The starting design is an antibody Fv, with a heavy chain (HC) and a light chain (LC), that finds no dependable position on its target, a Knr4/Smi1-like domain-containing protein from Streptomyces. All structures and changes in binding here are computed, not measured.

Target: MDFADFVALIDETRRLHPWWLAGFEPMRATEEDLDHVRRELSISLPADYLRFMSEIGGGAFGFMDIFPARSDSPQRDDVVAVNSQSWCPANFYAFAPVGTGDLWGFSRDGDEAIDGVFFLDHEDGSLTSEGMGFLDFLAANALRPR

Starting design: VH: QVQLQQPGTDLVKPGASVKLSCKASGYDITYMLLHWVKQRPGQGLEWIGNIYASSGSINQNEKFKNKATLTVDKSSSTAYMHLSSLTSEDSAVYYCAILKDLHDYWGQGTTLTVSS VL: DIVMTQSQKFMSTSVGDRVSVTCKASQNIGDYLAWYQQKPGQSPKALIYSASTRASGVPDRFTGSGSGTDFTLTISDVQSEDLTEYFCEQNENYPYTFGGGTKLEIK

Computed backbone of the complex, before any changes:
């Protein structure tokens, strides 16, 4: 779906299921925050993801917890902290925990993260395609239960 | 392999508070979504709520909003549920769990007894 | 809250039989239903997700079916270890809710 359709779905979800988004306190990324991420991780990121991070923001977004671009709290990991861990594969950019210890993210081709959601298995480090782009994936997994 | 370790029993007096623990091992608790479930004898299972350990974000059953407070200490790899103003109705087994599609992991449960 | 009803609290069966445990939701939950097994003194164990998908390591004699409001767990060729308690759970909407349970007993 495009971004306008995604925003319309958020508005519909707030109307039909207000409890699902009641706890969402958005952590919107500034352009400086996004520049920090790009510089620290030497990465370019998908346009829909960047637009989500700046216009909607990270945090407890429905049934997913989206890592913020930058956090001032030592109790809350941001994407730089997560993706700088030695166990995070060099060909992967994590944007959310699955909740099992596994991660959701993008595959990296060198310095470029490609729009298309992958599941990172924490036990063997394998990547499995979810078969969806970022906004479609959030619609299916953040704006719907389980 | 993930394991969730809970103390087997706890005995408390009415009106007191208790902090139930759930220690994760085998993987970093930071990326877990931890659920808490209550089971009274003959009464089945009640979902209390869940917590994202990475952010501290909580979804909670309205029935328990004034009874239970969920927290995580990432440094000790331990989730906590604080129960306040205990009554005999709080006597139950309390489970922590990871509830995800193909792989769910349950703690063994803590039997809480509230006795006058 | 979505109410999950298991109308049969107890069911009698014999080893080798086929038995069906039913669960009814108070509203349409699509296929957002799980089945759990619980043995005495143990924590619940997931059997079925998404109404019909078996969890890893669950024998194929356990089959889930249904969608919307009416759901069934079928156990073909009942084994002695299957004579325990079964719960349904909806995860379509918060709060997640459980059925009251069905105990399978020897006939």
């Amino acid at each position: 779906m495009d971004f306008a359709d995604f925003v319309a779905l958020i508005d519909e979800t707030r109307r039909l299921h207000p409890w699902w988004l009641a706890g969402f306190e958005p952590m919107r990324a500034t352009e400086e925050d996004l520049d920090h991420v790009r510089r620290e991780l030497s990465i370019s990121l998908p346009a829909d993801y960047l637009r989500f991070m700046s216009e909607i923001g990270g945090g407890a977004f429905g049934f997913m917890d989206i890592f913020p671009a930058r956090s001032d709290s030592p109790q809350r990991d941001d994407v730089v902290a997560v993706n700088s861990q030695s166990w995070c594969p060099a060909n992967f950019y994590a944007f959310a925990p699955v909740g099992t210890g596994d991660l959701w993210g993008f595959s990296r081709d060198g310095d470029e993260a490609i729009d298309g959601v992958f599941f990172l298995d924490h036990e063997d480090g394998s990547l499995t395609s979810e078969g969806m782009g970022f906004l479609d994936f959030l619609a299916a997994n953040a704006l719907r239960p389980r | 392999q993930v394991q969730l370790q809970q103390p087997g029993t706890d005995l408390v007096k009415p009106g007191a508070s208790v902090k139930l623990s759930c220690k994760a091992s085998g993987y970093d608790i930071t990326y877990m979504l931890l659920h808490w479930v209550k089971q009274r004898p003959g009464q089945g299972l009640e979902w209390i709520g869940n917590i994202y350990a990475s952010s501290g974000s909580i979804n909670q059953n309205e029935k328990f909003k004034n009874k239970a407070t969920l927290t995580v200490d990432k440094s000790s790899s331990t989730a906590y549920m604080h129960l306040s103003s205990l009554t005999s109705e709080d006597s139950a087994v309390y489970y922590c769990a990871i509830l995800k599609d193909l792989h769910d992991y349950w703690g063994q449960g803590t039997t809480l007894t509230v006795s006058s | 809250d979505i109410v999950m009803t298991q109308s049969q609290k107890f069911m009698s069966t014999s080893v080798g039989d086929r038995v069906s445990v039913t669960c009814k939701a108070s509203q349409n939950i699509g296929d957002y239903l799980a089945w759990y097994q619980q043995k005495p003194g143990q924590s619940p164990k997931a059997l079925i997700y998404s109404a019909s998908t078996r969890a890893s390591g669950v024998p194929d004699r356990f089959t889930g079916s249904g969608s919307g409001t009416d759901f069934t767990l079928t156990i073909s060729d009942v084994q002695s270890e299957d004579l325990t308690e079964y719960f349904c759970e909806q995860n379509e909407n918060y709060p997640y809710t459980f059925g009251g349970g069905t105990k399978l007993e020897i006939k």

Numbering is sequential along each chain. Binder residues are marked HC or LC, and unmarked residues are the target's. Each design is built from and compared with the reference, the best design so far.

Were the binder to carry Y to G at HC position 31 (CDR-H1) and S to Y at HC position 54 (CDR-H2), how would it fare?

Result: Likely worse than the reference. One loop loses a ring and another gains one, but with no reliable pose before or after, contacts cannot explain the decline.

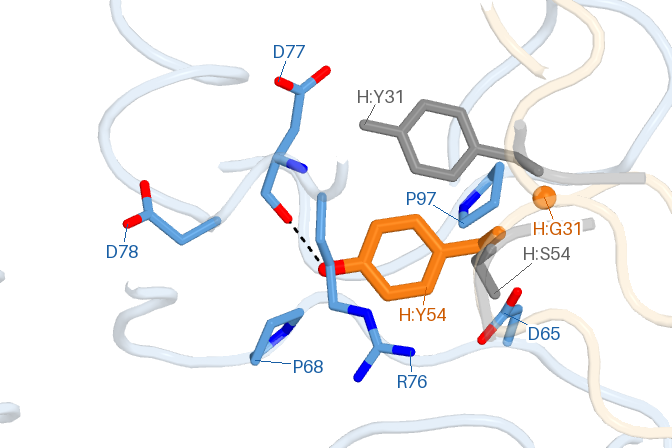
HC Y31G and HC S54Y near D65, D77 and P97, with the old binder overlaid on the new pose, old side chains gray, new ones orange and target residues blue. The close-ups each come from a single predicted structure, whose polar contacts are dashed; the text goes by what most predictions agree on, which may be fewer bonds.

Does S to A at HC position 55 (CDR-H2) make the binder less effective?

Result: Yes, it is predicted to be less effective. Alanine removes a hydroxyl, but the binder remains unplaced, so no particular lost bond can be blamed.

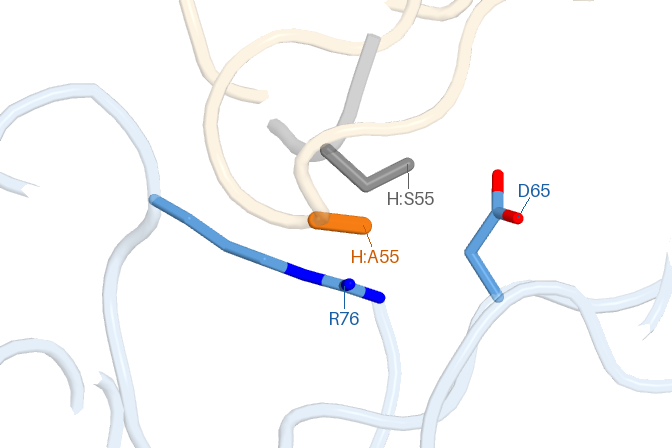
HC S55A, shown with D65 and R76.

Does Y to I at LC position 32 (CDR-L1) compromise predicted binding?

Result: No, it roughly matches the reference. Neither version docks convincingly, so this says little about the ring's value in a formed interface.

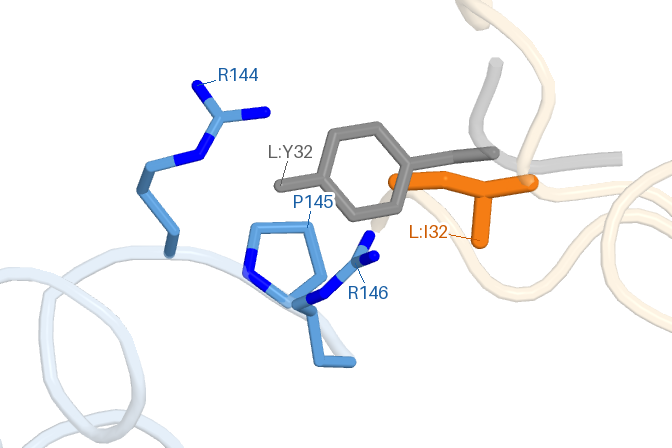
LC Y32I, shown with R144, P145 and R146.

Keep, cut or indifferent: S to P at HC position 55 with L to R at HC position 99 (CDR-H3)?

Result: Cut; predicted binding worsens. Proline restricts the backbone and arginine adds charge, but the pose is still uncertain and their effects cannot be separated.

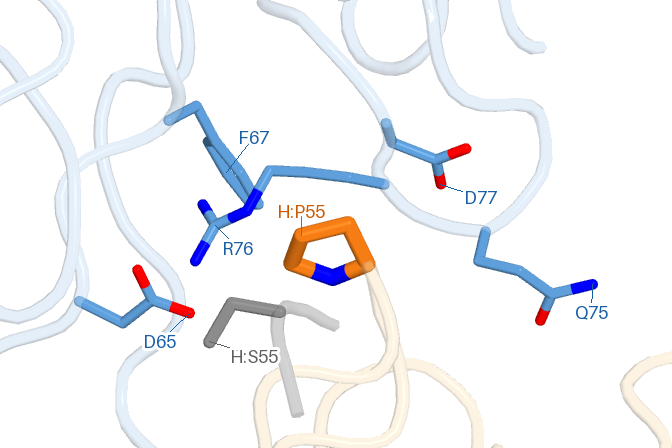
HC S55P, shown with D65, R76 and D77.

How would the binder fare with L to I at HC position 33 (CDR-H1) and Y to F at HC position 52 (CDR-H2)?

Result: Likely better, and this becomes the reference. A defined pose emerges. HC I33 rests against G99 and forms a backbone-to-backbone hydrogen bond with it, while HC F52 lies along F63, M64 and D65. The branched isoleucine may favor a suitable loop shape, though neither substitution is tested alone.

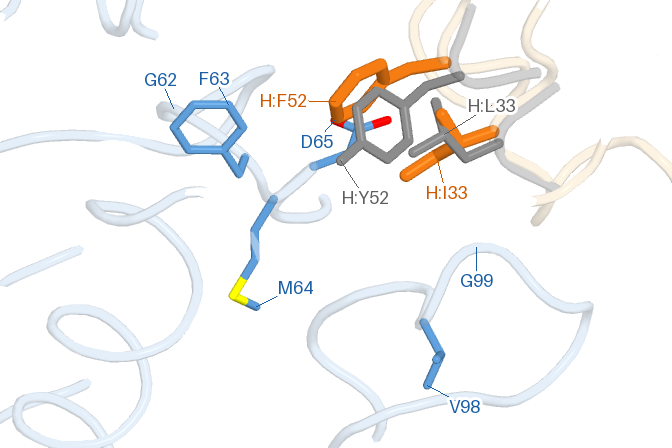
HC Y52F and HC L33I, shown with F63, M64, D65 and G99.

Does S to R at HC position 57 (CDR-H2) render the binder less effective?

Result: No, it is predicted to be far more effective and is carried forward. Serine only grazes G23 and A60. Arginine lies against A60, hydrogen-bonds to the backbone of G62 and M64, and forms a salt bridge with D65. Its long, positive side chain appears well matched to a loop offering backbone oxygens and an acid. HC Y31 also gains a backbone bond with T100.

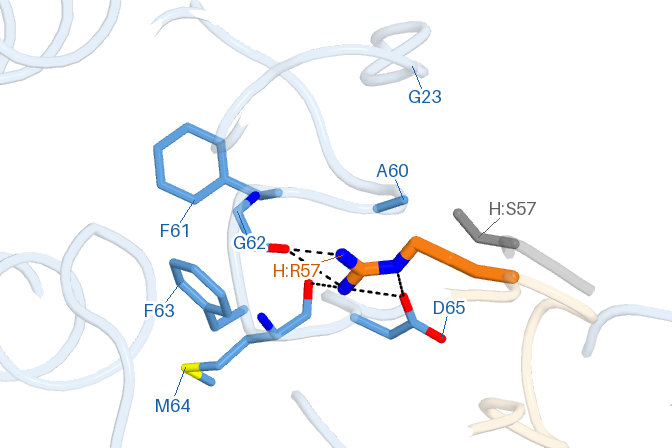
HC S57R, shown with A60, G62, M64 and D65.

Does Y to I at HC position 31 compromise binding?

Result: Yes, the model predicts a large loss. Tyrosine nestles among F67, W87, P97, G101 and L103, hydrogen-bonds to D77 and Q85, and pairs its backbone with G99, T100 and G101. Isoleucine keeps only the packing against W87, G101 and L103, and HC F52 loses touch with F63 and M64. Despite new contacts nearby, the pocket seems to need a ring with a polar tip.

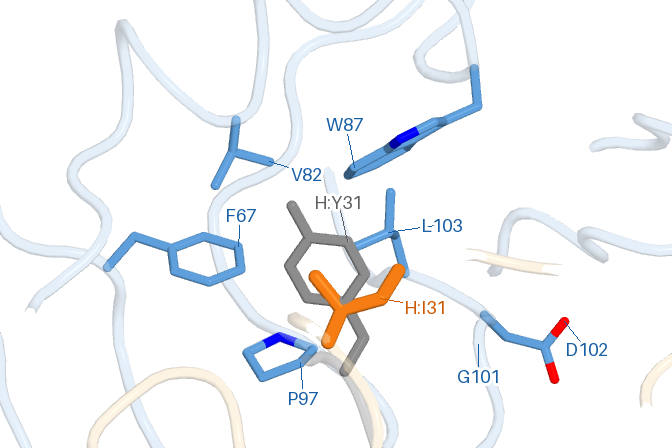
HC Y31I, shown with F67, W87, P97 and L103.

What is the call on F to I at HC position 52 with R to Y at HC position 57?

Result: Cut; predicted binding worsens sharply. The binder no longer holds a trustworthy pose. Both the ring along F63 to D65 and the charge facing D65 are removed, and either loss could be responsible.

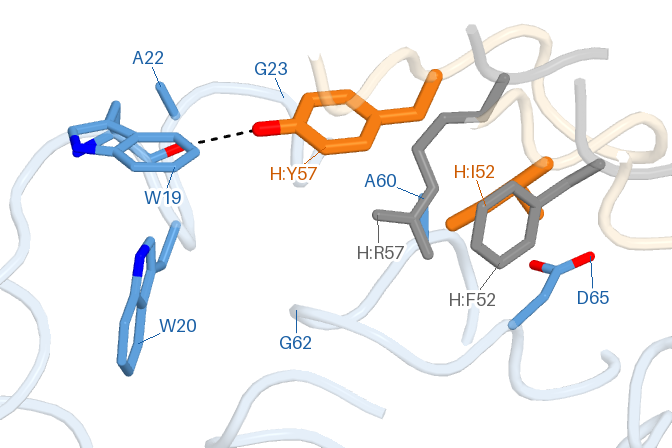
HC R57Y and HC F52I, shown with A60, G62 and D65.

Were the binder to carry N to Q at LC position 91 (CDR-L3), how would it compare?

Result: Likely on par with the reference, which stays. Asparagine leans against R146, whereas the longer glutamine hydrogen-bonds to it. HC Y31 gains contact with V82 but loses its backbone bond with T100, and HC F52 leaves M64, so the changes may cancel.

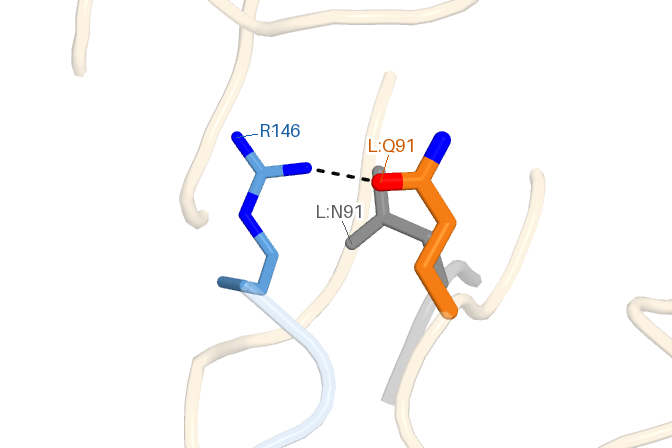
LC N91Q, shown with R146.

Is the binder less effective with H to P at HC position 103 (CDR-H3)?

Result: No, it is expected to be more effective and becomes the reference. Neither residue touches the target consistently, so proline may act indirectly by stiffening the loop. LC N91 gains a hydrogen bond to the R146 backbone, and LC N93 switches its bond from W20 to W19, while HC contacts with M64 and T100 lapse. These exchanges do not clearly explain the gain.

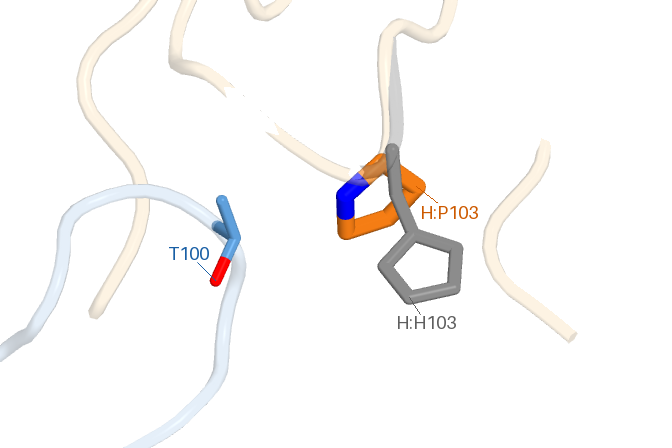
HC H103P, shown with T100.

Do T to K at HC position 30 (CDR-H1) and F to Y at HC position 52 compromise binding?

Result: No, the pair is a predicted improvement and is retained. Threonine hardly reaches D77, but lysine forms a salt bridge with it and hydrogen-bonds to Q85. HC F52 by now touches only D65; the restored tyrosine also covers F63 and M64 and bonds to the F63 backbone. HC S55 gains a backbone bond to D65. Both substitutions add plausible polar contacts, so neither earns sole credit.

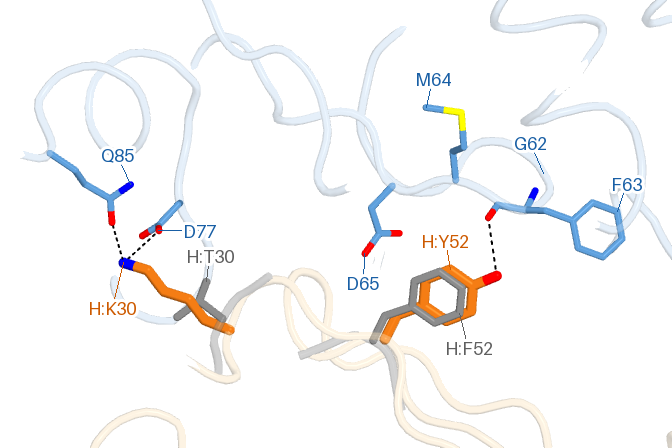
HC F52Y and HC T30K, shown with F63, D65, D77 and Q85.

Keep, cut or indifferent: E to F at LC position 92 (CDR-L3)?

Result: Cut; predicted binding worsens. Phenylalanine preserves the backbone bond to W20 and adds packing against H17 and W20. Hydrogen bonds to R76 and W20 appear elsewhere, but LC Y32 loses its bond to R144. That loss, or removing a negative charge near the target's arginine-bearing tail, may outweigh the gains.

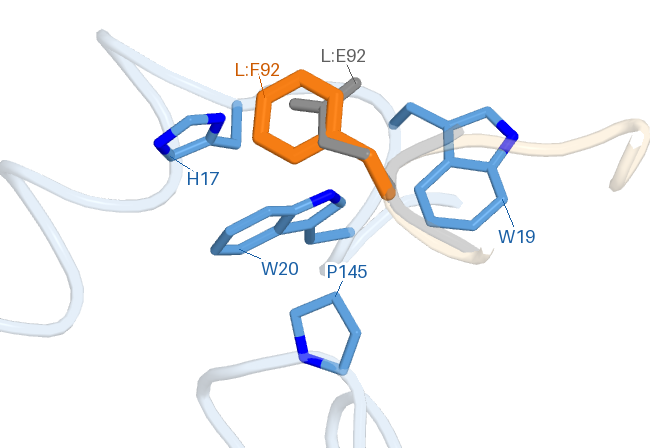
LC E92F, shown with H17, W19, W20 and P145.

How would the binder fare with R to G at HC position 57 and Y to H at LC position 32?

Result: Likely far worse than the reference. Glycine merely brushes A60, giving up arginine's bonds to G62, M64 and D65. Histidine makes no lasting contact where tyrosine lay against W20 and P145 and bonded to R144. New LC contacts, including a salt bridge from LC E92 to R144, do not compensate. The earlier gain from arginine implicates its removal, though both substitutions may contribute.

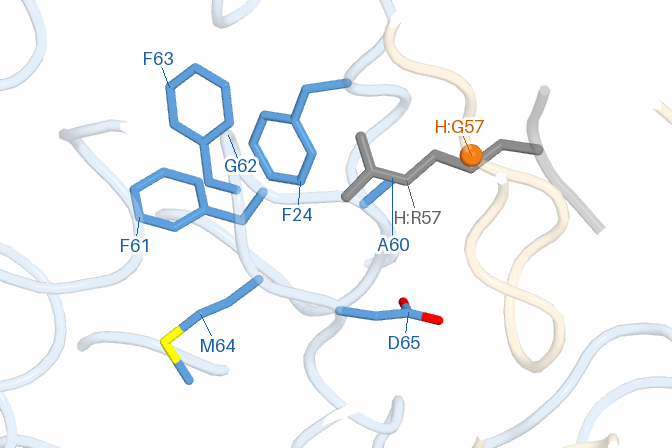
HC R57G, shown with A60, G62, M64 and D65.

Do Y to N at HC position 52 and N to Q at LC position 93 (CDR-L3) render the binder less effective?

Result: Yes, it is predicted to be much less effective. The pose becomes unreliable, and with it the contacts of HC Y52 along F63 to D65 and of LC N93 with W19. This fits a need for a ring at HC position 52, although the LC substitution could share the blame.

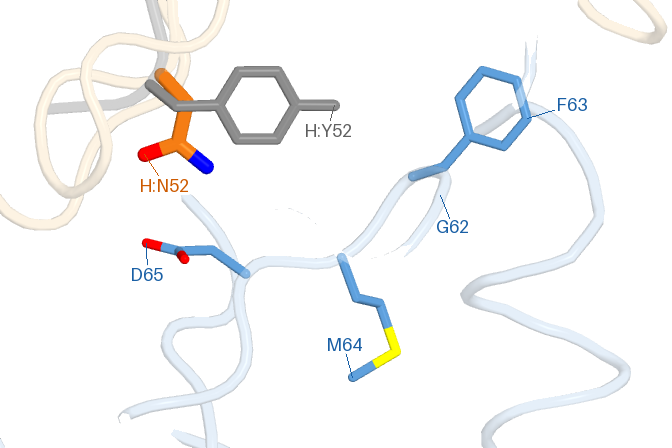
HC Y52N, shown with F63, M64 and D65.

Does Y to A at LC position 94 (CDR-L3) compromise binding?

Result: No, it is predicted to roughly match the reference, which stays. Alanine still touches W19, although LC N93 loses its hydrogen bond there. The large ring appears dispensable.

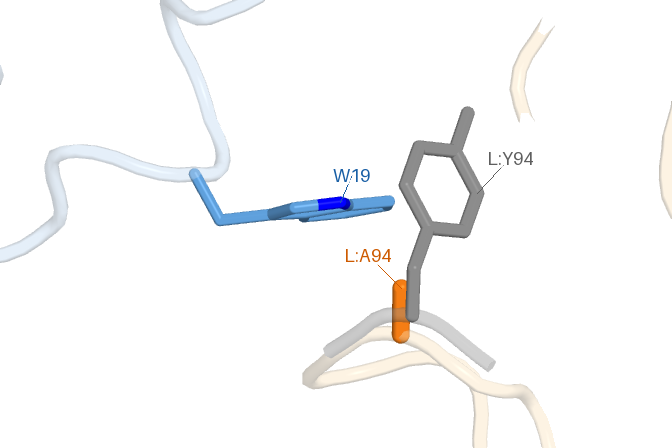
LC Y94A, shown with W19.

The best design overall carries T to K at position 30, L to I at 33, S to R at 57 and H to P at 103, all in the HC, with position 52 back to tyrosine. It has a confidently modelled interface and is predicted to bind far better than the start.

Final design: VH: QVQLQQPGTDLVKPGASVKLSCKASGYDIKYMILHWVKQRPGQGLEWIGNIYASSGRINQNEKFKNKATLTVDKSSSTAYMHLSSLTSEDSAVYYCAILKDLPDYWGQGTTLTVSS VL: DIVMTQSQKFMSTSVGDRVSVTCKASQNIGDYLAWYQQKPGQSPKALIYSASTRASGVPDRFTGSGSGTDFTLTISDVQSEDLTEYFCEQNENYPYTFGGGTKLEIK

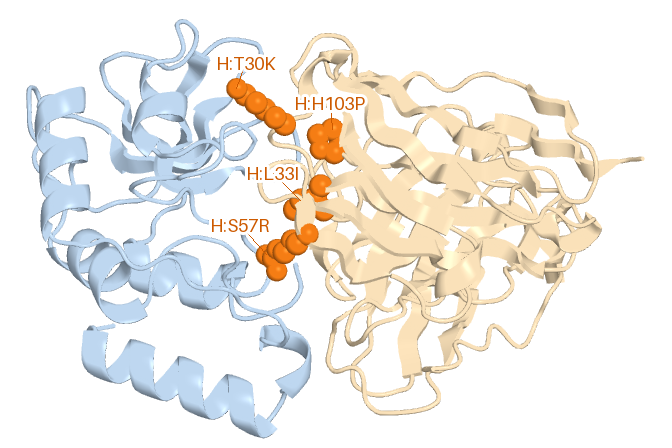
The whole final complex, with the target pale blue, the binder pale orange and side chains that differ from the start as orange spheres.

The predictions favor an interface anchored by two HC loops. In CDR-H1, tyrosine at 31 fills the pocket around F67, W87 and L103 while bonding to D77 and Q85, lysine at 30 meets D77, and isoleucine at 33 pairs its backbone with G99. In CDR-H2, they favor an aromatic ring at 52 and a long, positive side chain at 57 against the A60 to D65 loop, with serines at 54 and 55 bonding to D65. Proline at HC 103 helps without steady contact.

The LC covers W19, W20 and the R144 to R146 tail, with tyrosine at 32 and glutamate at 92, while positions 91 and 94 tolerate the changes tried. The predictions argue against removing the tyrosine at HC 31, the ring at HC 52 or the charge at HC 57, and against trading the acid at LC 92 for hydrophobic bulk.